The target, a 5-carboxymethyl-2-hydroxymuconate isomerase from Legionellaceae, had this sequence: MPHLILECSQDIHAHIDFKALFRIFHELLAEQLPTQITNCKSRVIVFDQTYAGSQCASYTHLHLTIKIMPGRAAALKQTITQQILRLLDETIKKLAVKHATISVEMIDLADNYVKLNG

The starting binder was a nanobody (VHH): QVQLQESGGGLVQAGGSLRLSCAASGSIAGALQVGWYRQAPGKQRELVAAIYSKGVTNYANSVKGRFTISRDNAANTVYLQMNSLKPEDTAVYYCNVAYLRGASGLVDYWGQGTQVTVSS

Predicted starting complex, target first:
């Protein structure tokens, strides 16, 4: 059951159509994992309190965590995360943000993962 | 495939005004961004003004307070109202519409450009 959790800094969140991004990410995951697109769930967490390295300065950042059922090969996960990173980078570059950092990770859901279908 | 057609450029004296229009052959309502860029001779193309999908606007610092971007989604048209024009605003102005399209990622469409010349 893919869960997509996008952490996004406050300074850029209003410029991004997250529903359009998540639609594309869900389609990509459905095709390439594969999975049923109805299994994909996405949400955005917006943050405004930041600290980077040894500097006390605001920074622009996006971090996407993708949690999937175990069993996919590491090479497949790497390929998908790189493709998603590229899409995020292209989107952010269109916003003319000069010093954005972007990271994507794909991790396995825990063995005790359970869900209740609504 | 979306085609963009700019109009409204020309020669104008400093302090004057121009209104640029960009007619799109397809819907702009779902675009990630609609905007105007400009390129002066020997310089890189730069963003002038944009409207993002959520309606938020962004302006280059050099044009804030003088230029206003707007759009009419029913007419699939983007506008740039340029007031208090300066010789430094002389450039070719390009309309841009960008979409996110599946695995293709970001897809940009550009107009052919319209010349704006501001004389002193």
């Amino acid at each position: 059951m893919p869960h997509l959790i996008l952490e996004c800094s406050q300074d850029i969140h209003a410029h991004i159509d997250f529903k359009a991004l998540f639609r594309i990410f869900h389609e990509l995951l459905a095709e390439q994992l594969p999975t049923q697109i109805t299994n994909c769930k996405s949400r955005v967490i917006v943050f405004d309190q930041t600290y980077a390295g040894s500097q006390c300065a605001s920074y622009t950042h996006l971090h996407l965590t993708i949690k999937i059922m175990p069993g996919r090969a590491a090479a497949l996960k790497q390929t998908i995360t790189q493709q998603i990173l590229r899409l995020l980078d292209e989107t952010i570059k269109k916003l003319a943000v000069k010093h954005a950092t972007i990271s994507v990770e794909m991790i396995d859901l825990a063995d005790n993962y359970v869900k209740l279908n609504g | 495939q979306v085609q963009l057609q700019e109009s409204g450029g020309g020669l104008v004296q400093a302090g004057g005004s121009l209104r640029l229009s960009c007619a799109a052959s397809g819907s702009i309502a779902g675009a990630l961004q609609v905007g105007w860029y400009r390129q002066a001779p020997g310089k890189q193309r730069e963003l002038v003004a944009a409207i993002y999908s959520k309606g938020v606007t962004n302006y280059a610092n050099s044009v804030k307070g003088r230029f206003t971007i707007s759009r009419d989604n029913a007419a699939n048209t983007v506008y740039l109202q340029m007031n208090s024009l300066k010789p430094e605003d002389t450039a070719v102005y390009y309309c841009n519409v960008a979409y996110l399209r599946g695995a293709s990622g970001l897809v940009d469409y550009w107009g052919q450009g319209t010349q704006v010349t501001v004389s002193s």

The site was mostly helical. On the target, Ala20, Leu21, Ile24, Phe25, Leu28, Ile84 and Leu87 formed a hydrophobic patch. A more polar stretch ran from His13 to Asp17, and Glu90, Thr91, Lys94 and Leu95 lay toward the end of a helix. Residues are numbered sequentially along each chain, not by an antibody scheme.

All structures and changes in binding were computed from predicted interfaces, and none was measured. Each trial was compared with the baseline, the best design up to that point. The first baseline was the starting nanobody, which could not be placed reliably on the target.

Trial 1, G102Y in CDR3, left the ranking essentially unchanged. A flexible glycine gave way to a large aromatic residue, but the binder's position was uncertain with either, so no contact could be assigned to the ring. Gly102 stayed.

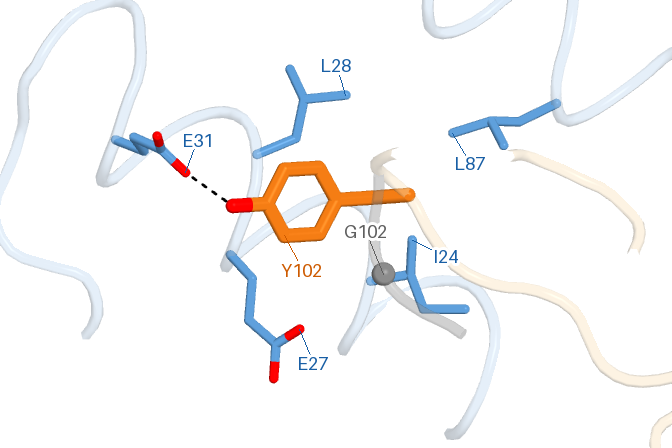
G102Y with target Ile24, Glu27, Leu28, Glu31 and Leu87, showing the old side chain in gray, the new one in orange and target residues in blue. In every panel, a dashed line is a polar contact in that particular model; the text goes by what most predictions agree on, which may be fewer bonds.

In trial 2, Y52N+D108V ranked worse. The pair removed an aromatic ring from CDR2 and a negative charge from CDR3. The pose remained unresolved, and the loss could not be attributed to either change alone. Both were discarded.

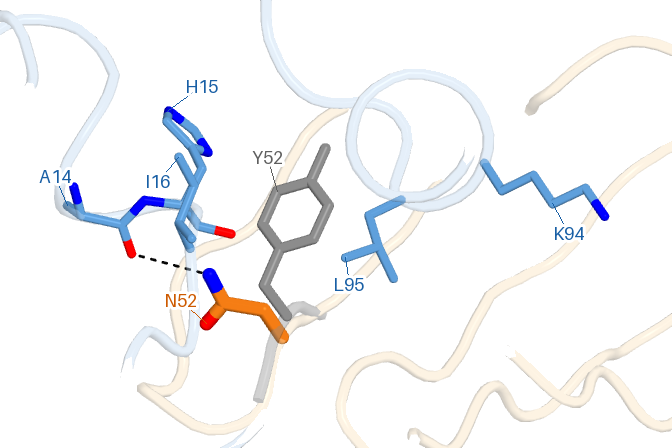
Y52N with target Ala14, His15, Ile16, Lys94 and Leu95.

Trial 3 tested D108S, which was predicted to weaken binding. Serine kept this CDR3 position polar but shortened the side chain and removed its charge. There was no dependable pose to show why that mattered.

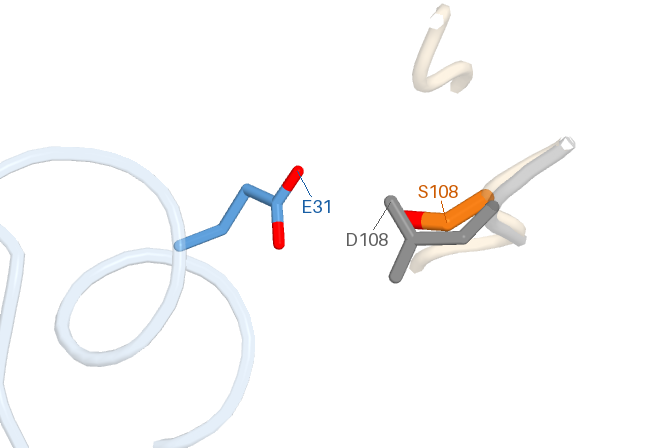
D108S with target Glu31, the old binder laid onto the new pose.

With D108N in trial 4, the predicted effect was again negative. Asparagine is nearly the shape of aspartate but neutral, so this result and the serine result together suggested that the carboxylate was useful. The pose was still too uncertain to identify a partner. Asp108 was retained.

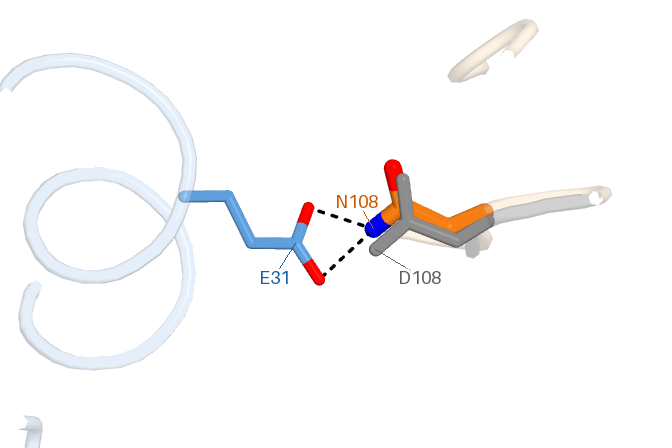
D108N with target Glu31, the old binder superimposed on the new pose.

L100H, in trial 5, was predicted to diminish binding. A polar imidazole replaced an aliphatic side chain in CDR3, possibly where a hydrophobic group was preferred, although neither design offered trustworthy contacts. The starting sequence remained the baseline.

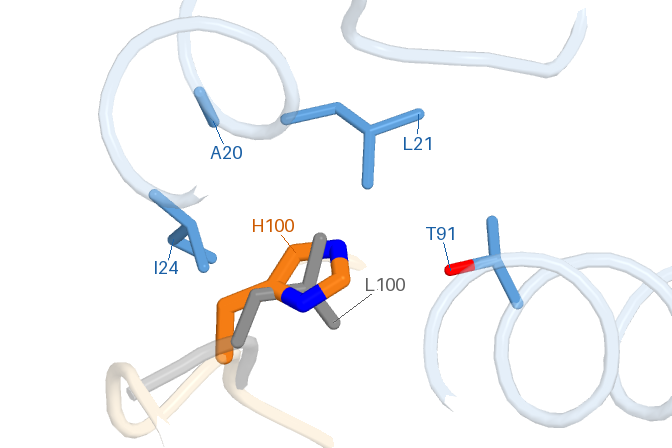
L100H with target Ala20, Leu21, Ile24 and Thr91.

Trial 6 introduced L32F in CDR1, and the modelled interface improved. The nanobody now took up a well-defined position, with its Phe32 resting against target Thr91 and Lys94. A broad, rigid ring may have suited the threonine methyl group and the hydrocarbon stem of the lysine better than leucine did. L32F was carried forward.

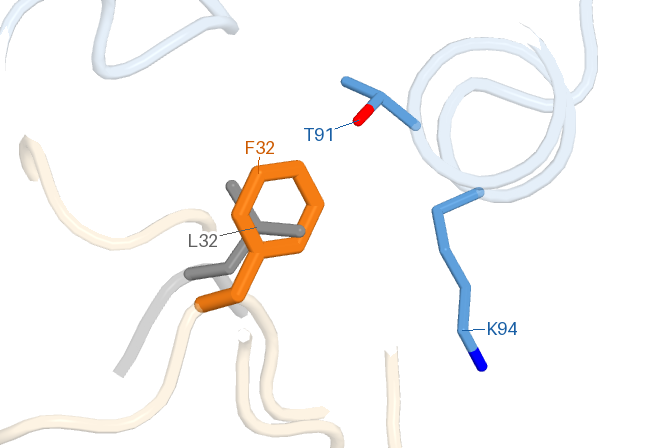
L32F with target Thr91 and Lys94.

In trial 7, F32H ranked far worse. The packing against target Thr91 and Lys94 could no longer be assigned, because the whole pose became uncertain again. Since neither leucine nor histidine had supported a clear pose, the position appeared to favor a side chain that was both aromatic and hydrophobic. Phe32 stayed.

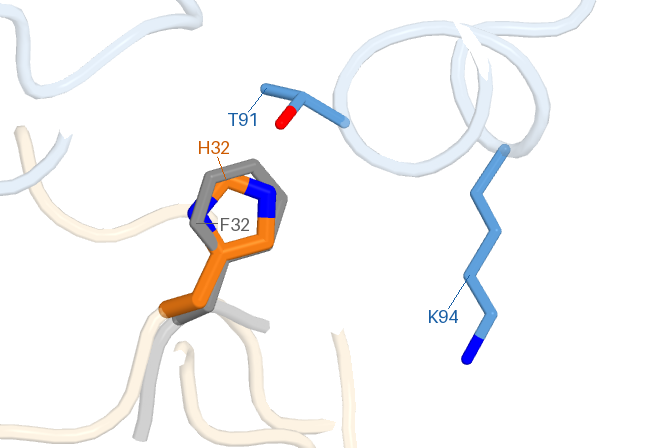
F32H with target Thr91 and Lys94.

Trial 8, Q33G at the neighboring CDR1 position, made no appreciable difference to predicted binding. Gln33 had lain against target Lys94, whereas glycine made no consistent contact. The binder's Tyr37 gained a hydrogen bond to the same lysine, which may have offset the loss. The change was not kept.

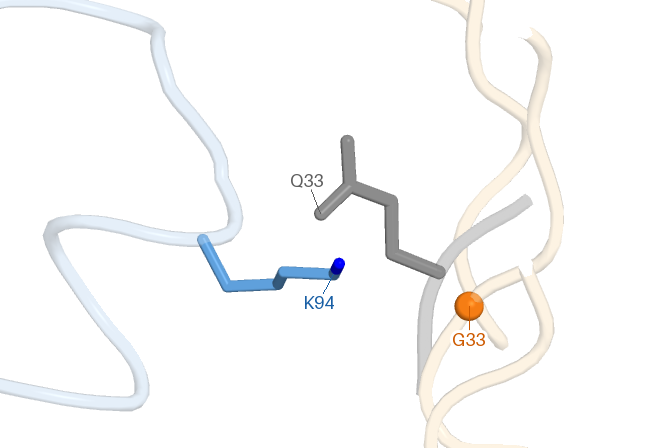
Q33G with target Lys94.

Q33F, in trial 9, was predicted to strengthen binding. Like glutamine, phenylalanine leaned on target Lys94, but it perhaps covered the lysine's methylene groups more effectively. Elsewhere, binder Ser53 gained a hydrogen bond to target Asp17, and binder Phe32 lost its contact with Lys94, so the benefit need not have been purely local. The baseline became L32F+Q33F.

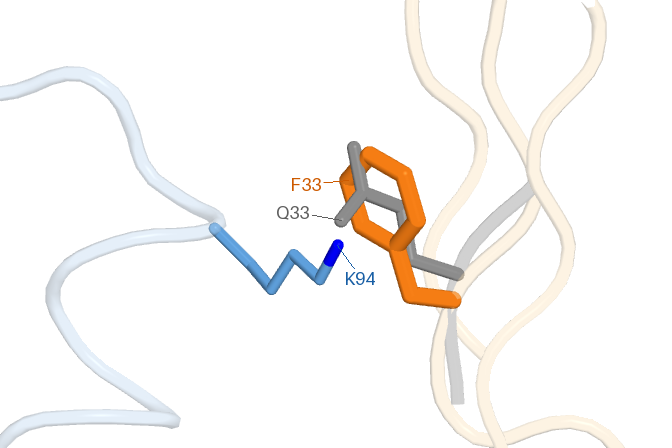
Q33F with target Lys94.

Trial 10 placed A103I in CDR3, and the modelled interface improved greatly. Alanine had made no lasting contact, whereas isoleucine reached target Ile24, Phe25, Leu28, Gln83, Ile84 and Leu87. Its branched side chain probably buried nonpolar surface between the helices that a methyl group could not reach. Binder Phe32 also regained its contact with target Lys94, while the hydrogen bond from binder Ser53 to target Asp17 disappeared. A103I joined the baseline.

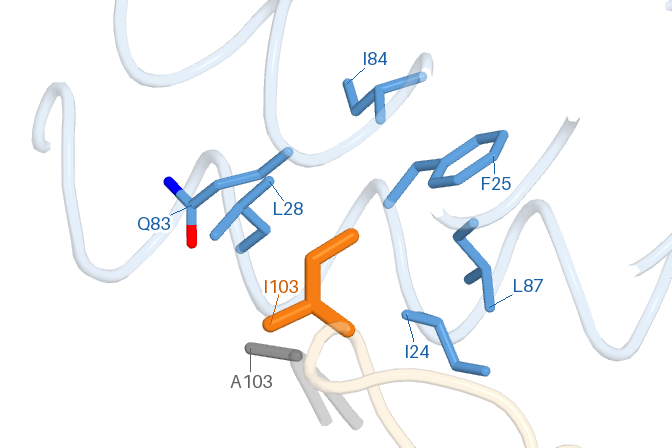
A103I with target Ile24, Phe25, Leu28, Gln83, Ile84 and Leu87.

In trial 11, V56A in CDR2 ranked about level with the baseline. Alanine sat against target Ala14 and His15 just as valine had, and the backbone of binder Thr57 gained a hydrogen bond to His15. Valine's extra bulk seemed dispensable, but removing it brought no clear advantage, and the baseline was unchanged.

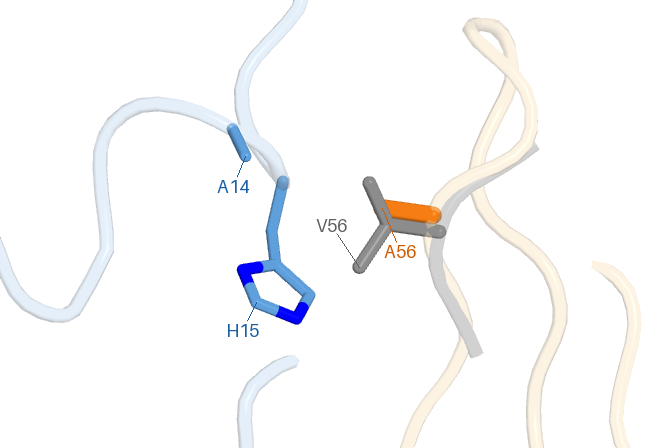
V56A with target Ala14 and His15.

The predicted effect of K54Y, in trial 12, was negative. Lys54 in CDR2 had formed a hydrogen bond to the backbone of target Ile16. Tyrosine instead lay against target Asp17 and hydrogen-bonded to it, and binder Ser53 also came to rest there. Farther away, binder Phe32 lost contact with target Lys94, and binder Asn58 lost its hydrogen bond to the backbone of target Leu95. The new interactions around Asp17 apparently did not repay these losses, and Lys54 was retained.

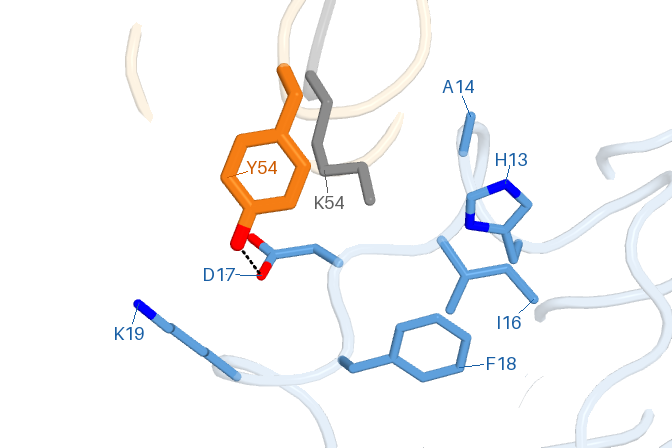
K54Y with target His13, Ala14, Ile16, Asp17, Phe18 and Lys19.

Trial 13 combined F32Y+I103A and was predicted to weaken binding. Tyr32 kept the contact with target Thr91 but touched Asp17 in place of Lys94. Ala103 gave up the hydrophobic patch and made only a backbone hydrogen bond to target Arg86. In CDR2, Ser53 and Lys54 gained contacts with target Asp17, while Val56 parted from target Ala14. Given trial 10, losing isoleucine was the likely cost, but the effect of the tyrosine was not isolated. Neither change was kept.

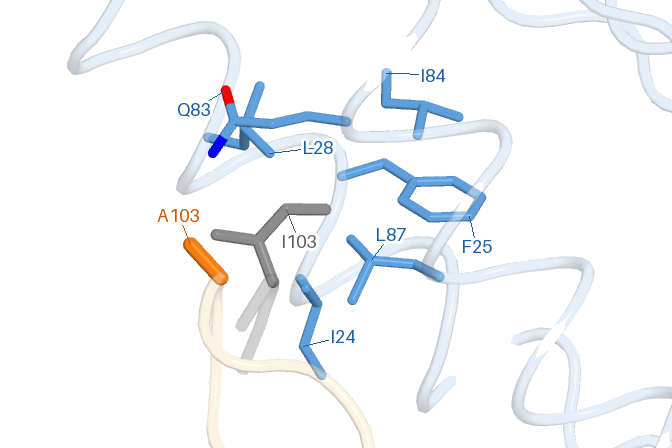
I103A with target Ile24, Phe25, Leu28, Gln83, Ile84 and Leu87.

With Y52H in trial 14, the modelled interface deteriorated sharply. Tyr52 in CDR2 had spanned two parts of the target, lying against His15, Lys94 and Leu95 and hydrogen-bonding to the Lys94 backbone. Histidine still touched His15 and Leu95, but it bonded to the His15 backbone and no longer reached Lys94. Binder Phe32 also lost that lysine, and binder Lys54 lost its bond to target Ile16. New packing of binder Lys54 and Asn58 against target Asp17 and His15, respectively, did not appear to compensate. The smaller ring was probably too short to bridge the site, and Tyr52 stayed.

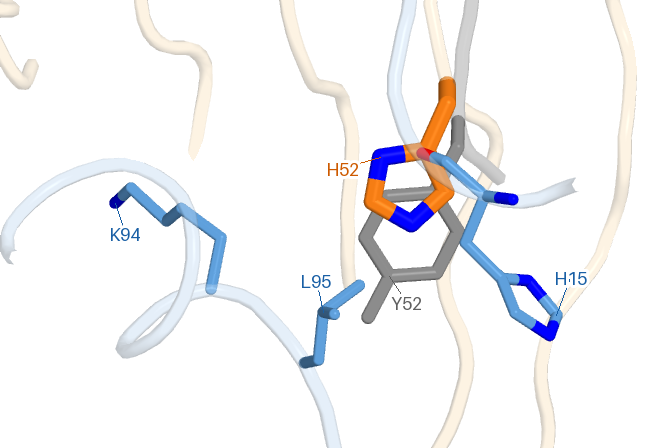
Y52H with target His15, Lys94 and Leu95.

Trial 15, G105L in CDR3, was predicted to diminish binding severely. Glycine had only grazed target Leu87 and Glu90, whereas leucine settled against Leu87. However, binder Leu100 lost its own contact with Leu87, and binder Ile103 lost target Ile24 and Phe25. The added side chain may have crowded its neighbors off the patch, or the loop may have needed a backbone shape that glycine adopts more easily. The change was rejected.

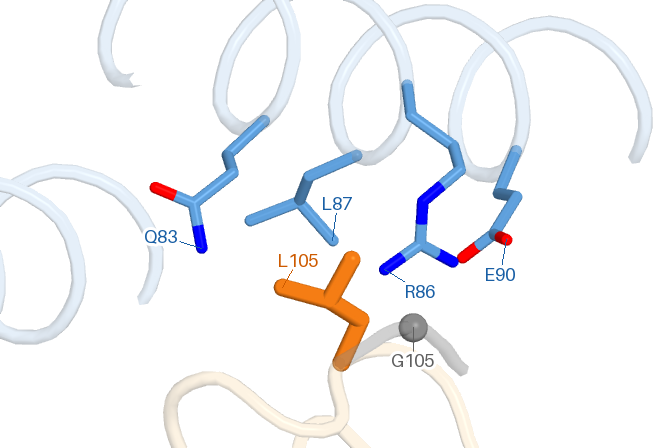
G105L with target Gln83, Arg86, Leu87 and Glu90.

In trial 16, V56A+G102S was predicted to boost binding. Ala56 preserved the packing against target Ala14 and His15, and Ser102, like glycine, merely brushed target Ile24 and Leu87. Hydrogen bonds appeared from binder Ser53 to target Asp17 and from the backbone of binder Thr57 to target His15. V56A alone had been neutral on the same baseline, even with the Thr57 bond, so the gain seemed to require Ser102, alone or together with Ala56. Serine's own contacts did not explain it, although an effect on loop shape was plausible. Both changes were kept.

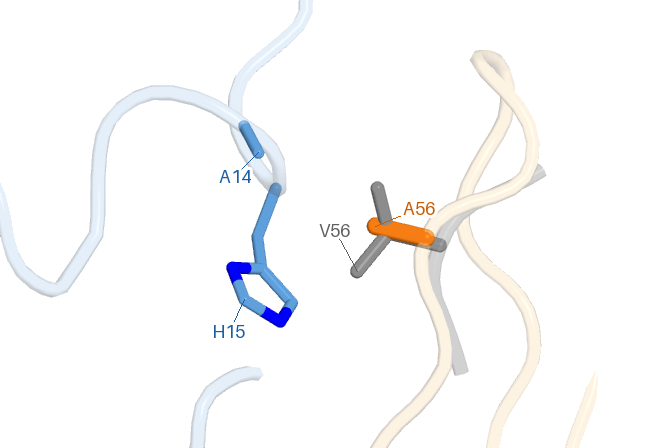
V56A with target Ala14 and His15.

The best design overall was L32F+Q33F+V56A+G102S+A103I, which ranked far better than the start and had a confidently predicted interface. Its sequence was: QVQLQESGGGLVQAGGSLRLSCAASGSIAGAFFVGWYRQAPGKQRELVAAIYSKGATNYANSVKGRFTISRDNAANTVYLQMNSLKPEDTAVYYCNVAYLRSISGLVDYWGQGTQVTVSS

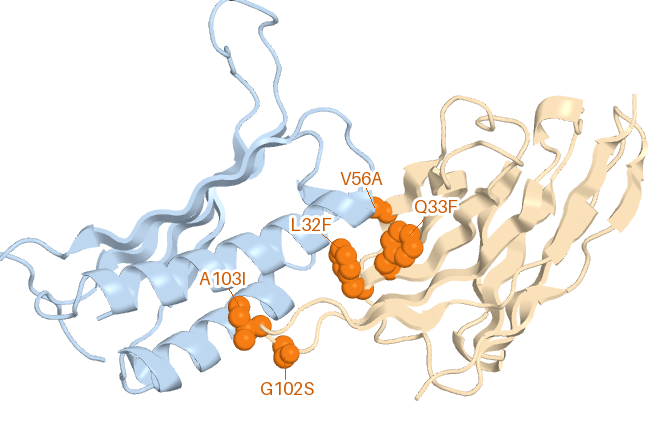
The whole final complex, with the target in pale blue, the binder in pale orange and the side chains that differ from the start as orange spheres.

Against this target, the predictions favored aliphatic side chains from CDR3 on the hydrophobic patch. Binder Ile103 gave the clearest gain there, while Leu100 covered target Ala20, Leu21, Ile24 and Leu87. Small residues suited the nearby loop positions, with serine at 102 and glycine at 105.

They also favored surrounding target Lys94 with both nonpolar and polar partners. The binder's Phe32 and Phe33 supplied hydrophobic rings, Asn96 a hydrogen bond and Asp108 a salt bridge, which may explain why neutral replacements at 108 had ranked worse. Binder Leu106 lay against target Glu90 and Lys94, with a backbone hydrogen bond to Glu90, and framework Leu47 met target Ala96. In CDR2, the preferred arrangement had Tyr52 bridging target His15 and Lys94, with Lys54 and Asn58 bonding to the target backbone. Alanine was sufficient at position 56.

The predictions argued against histidine at binder positions 32, 52 and 100, loss of the charge at 108, a return to alanine at 103, tyrosine at 54 and leucine at 105. At 54 and 105, new local contacts came with losses elsewhere, so added bulk looked most promising where it reached uncovered hydrophobic surface and left the neighboring anchors in place.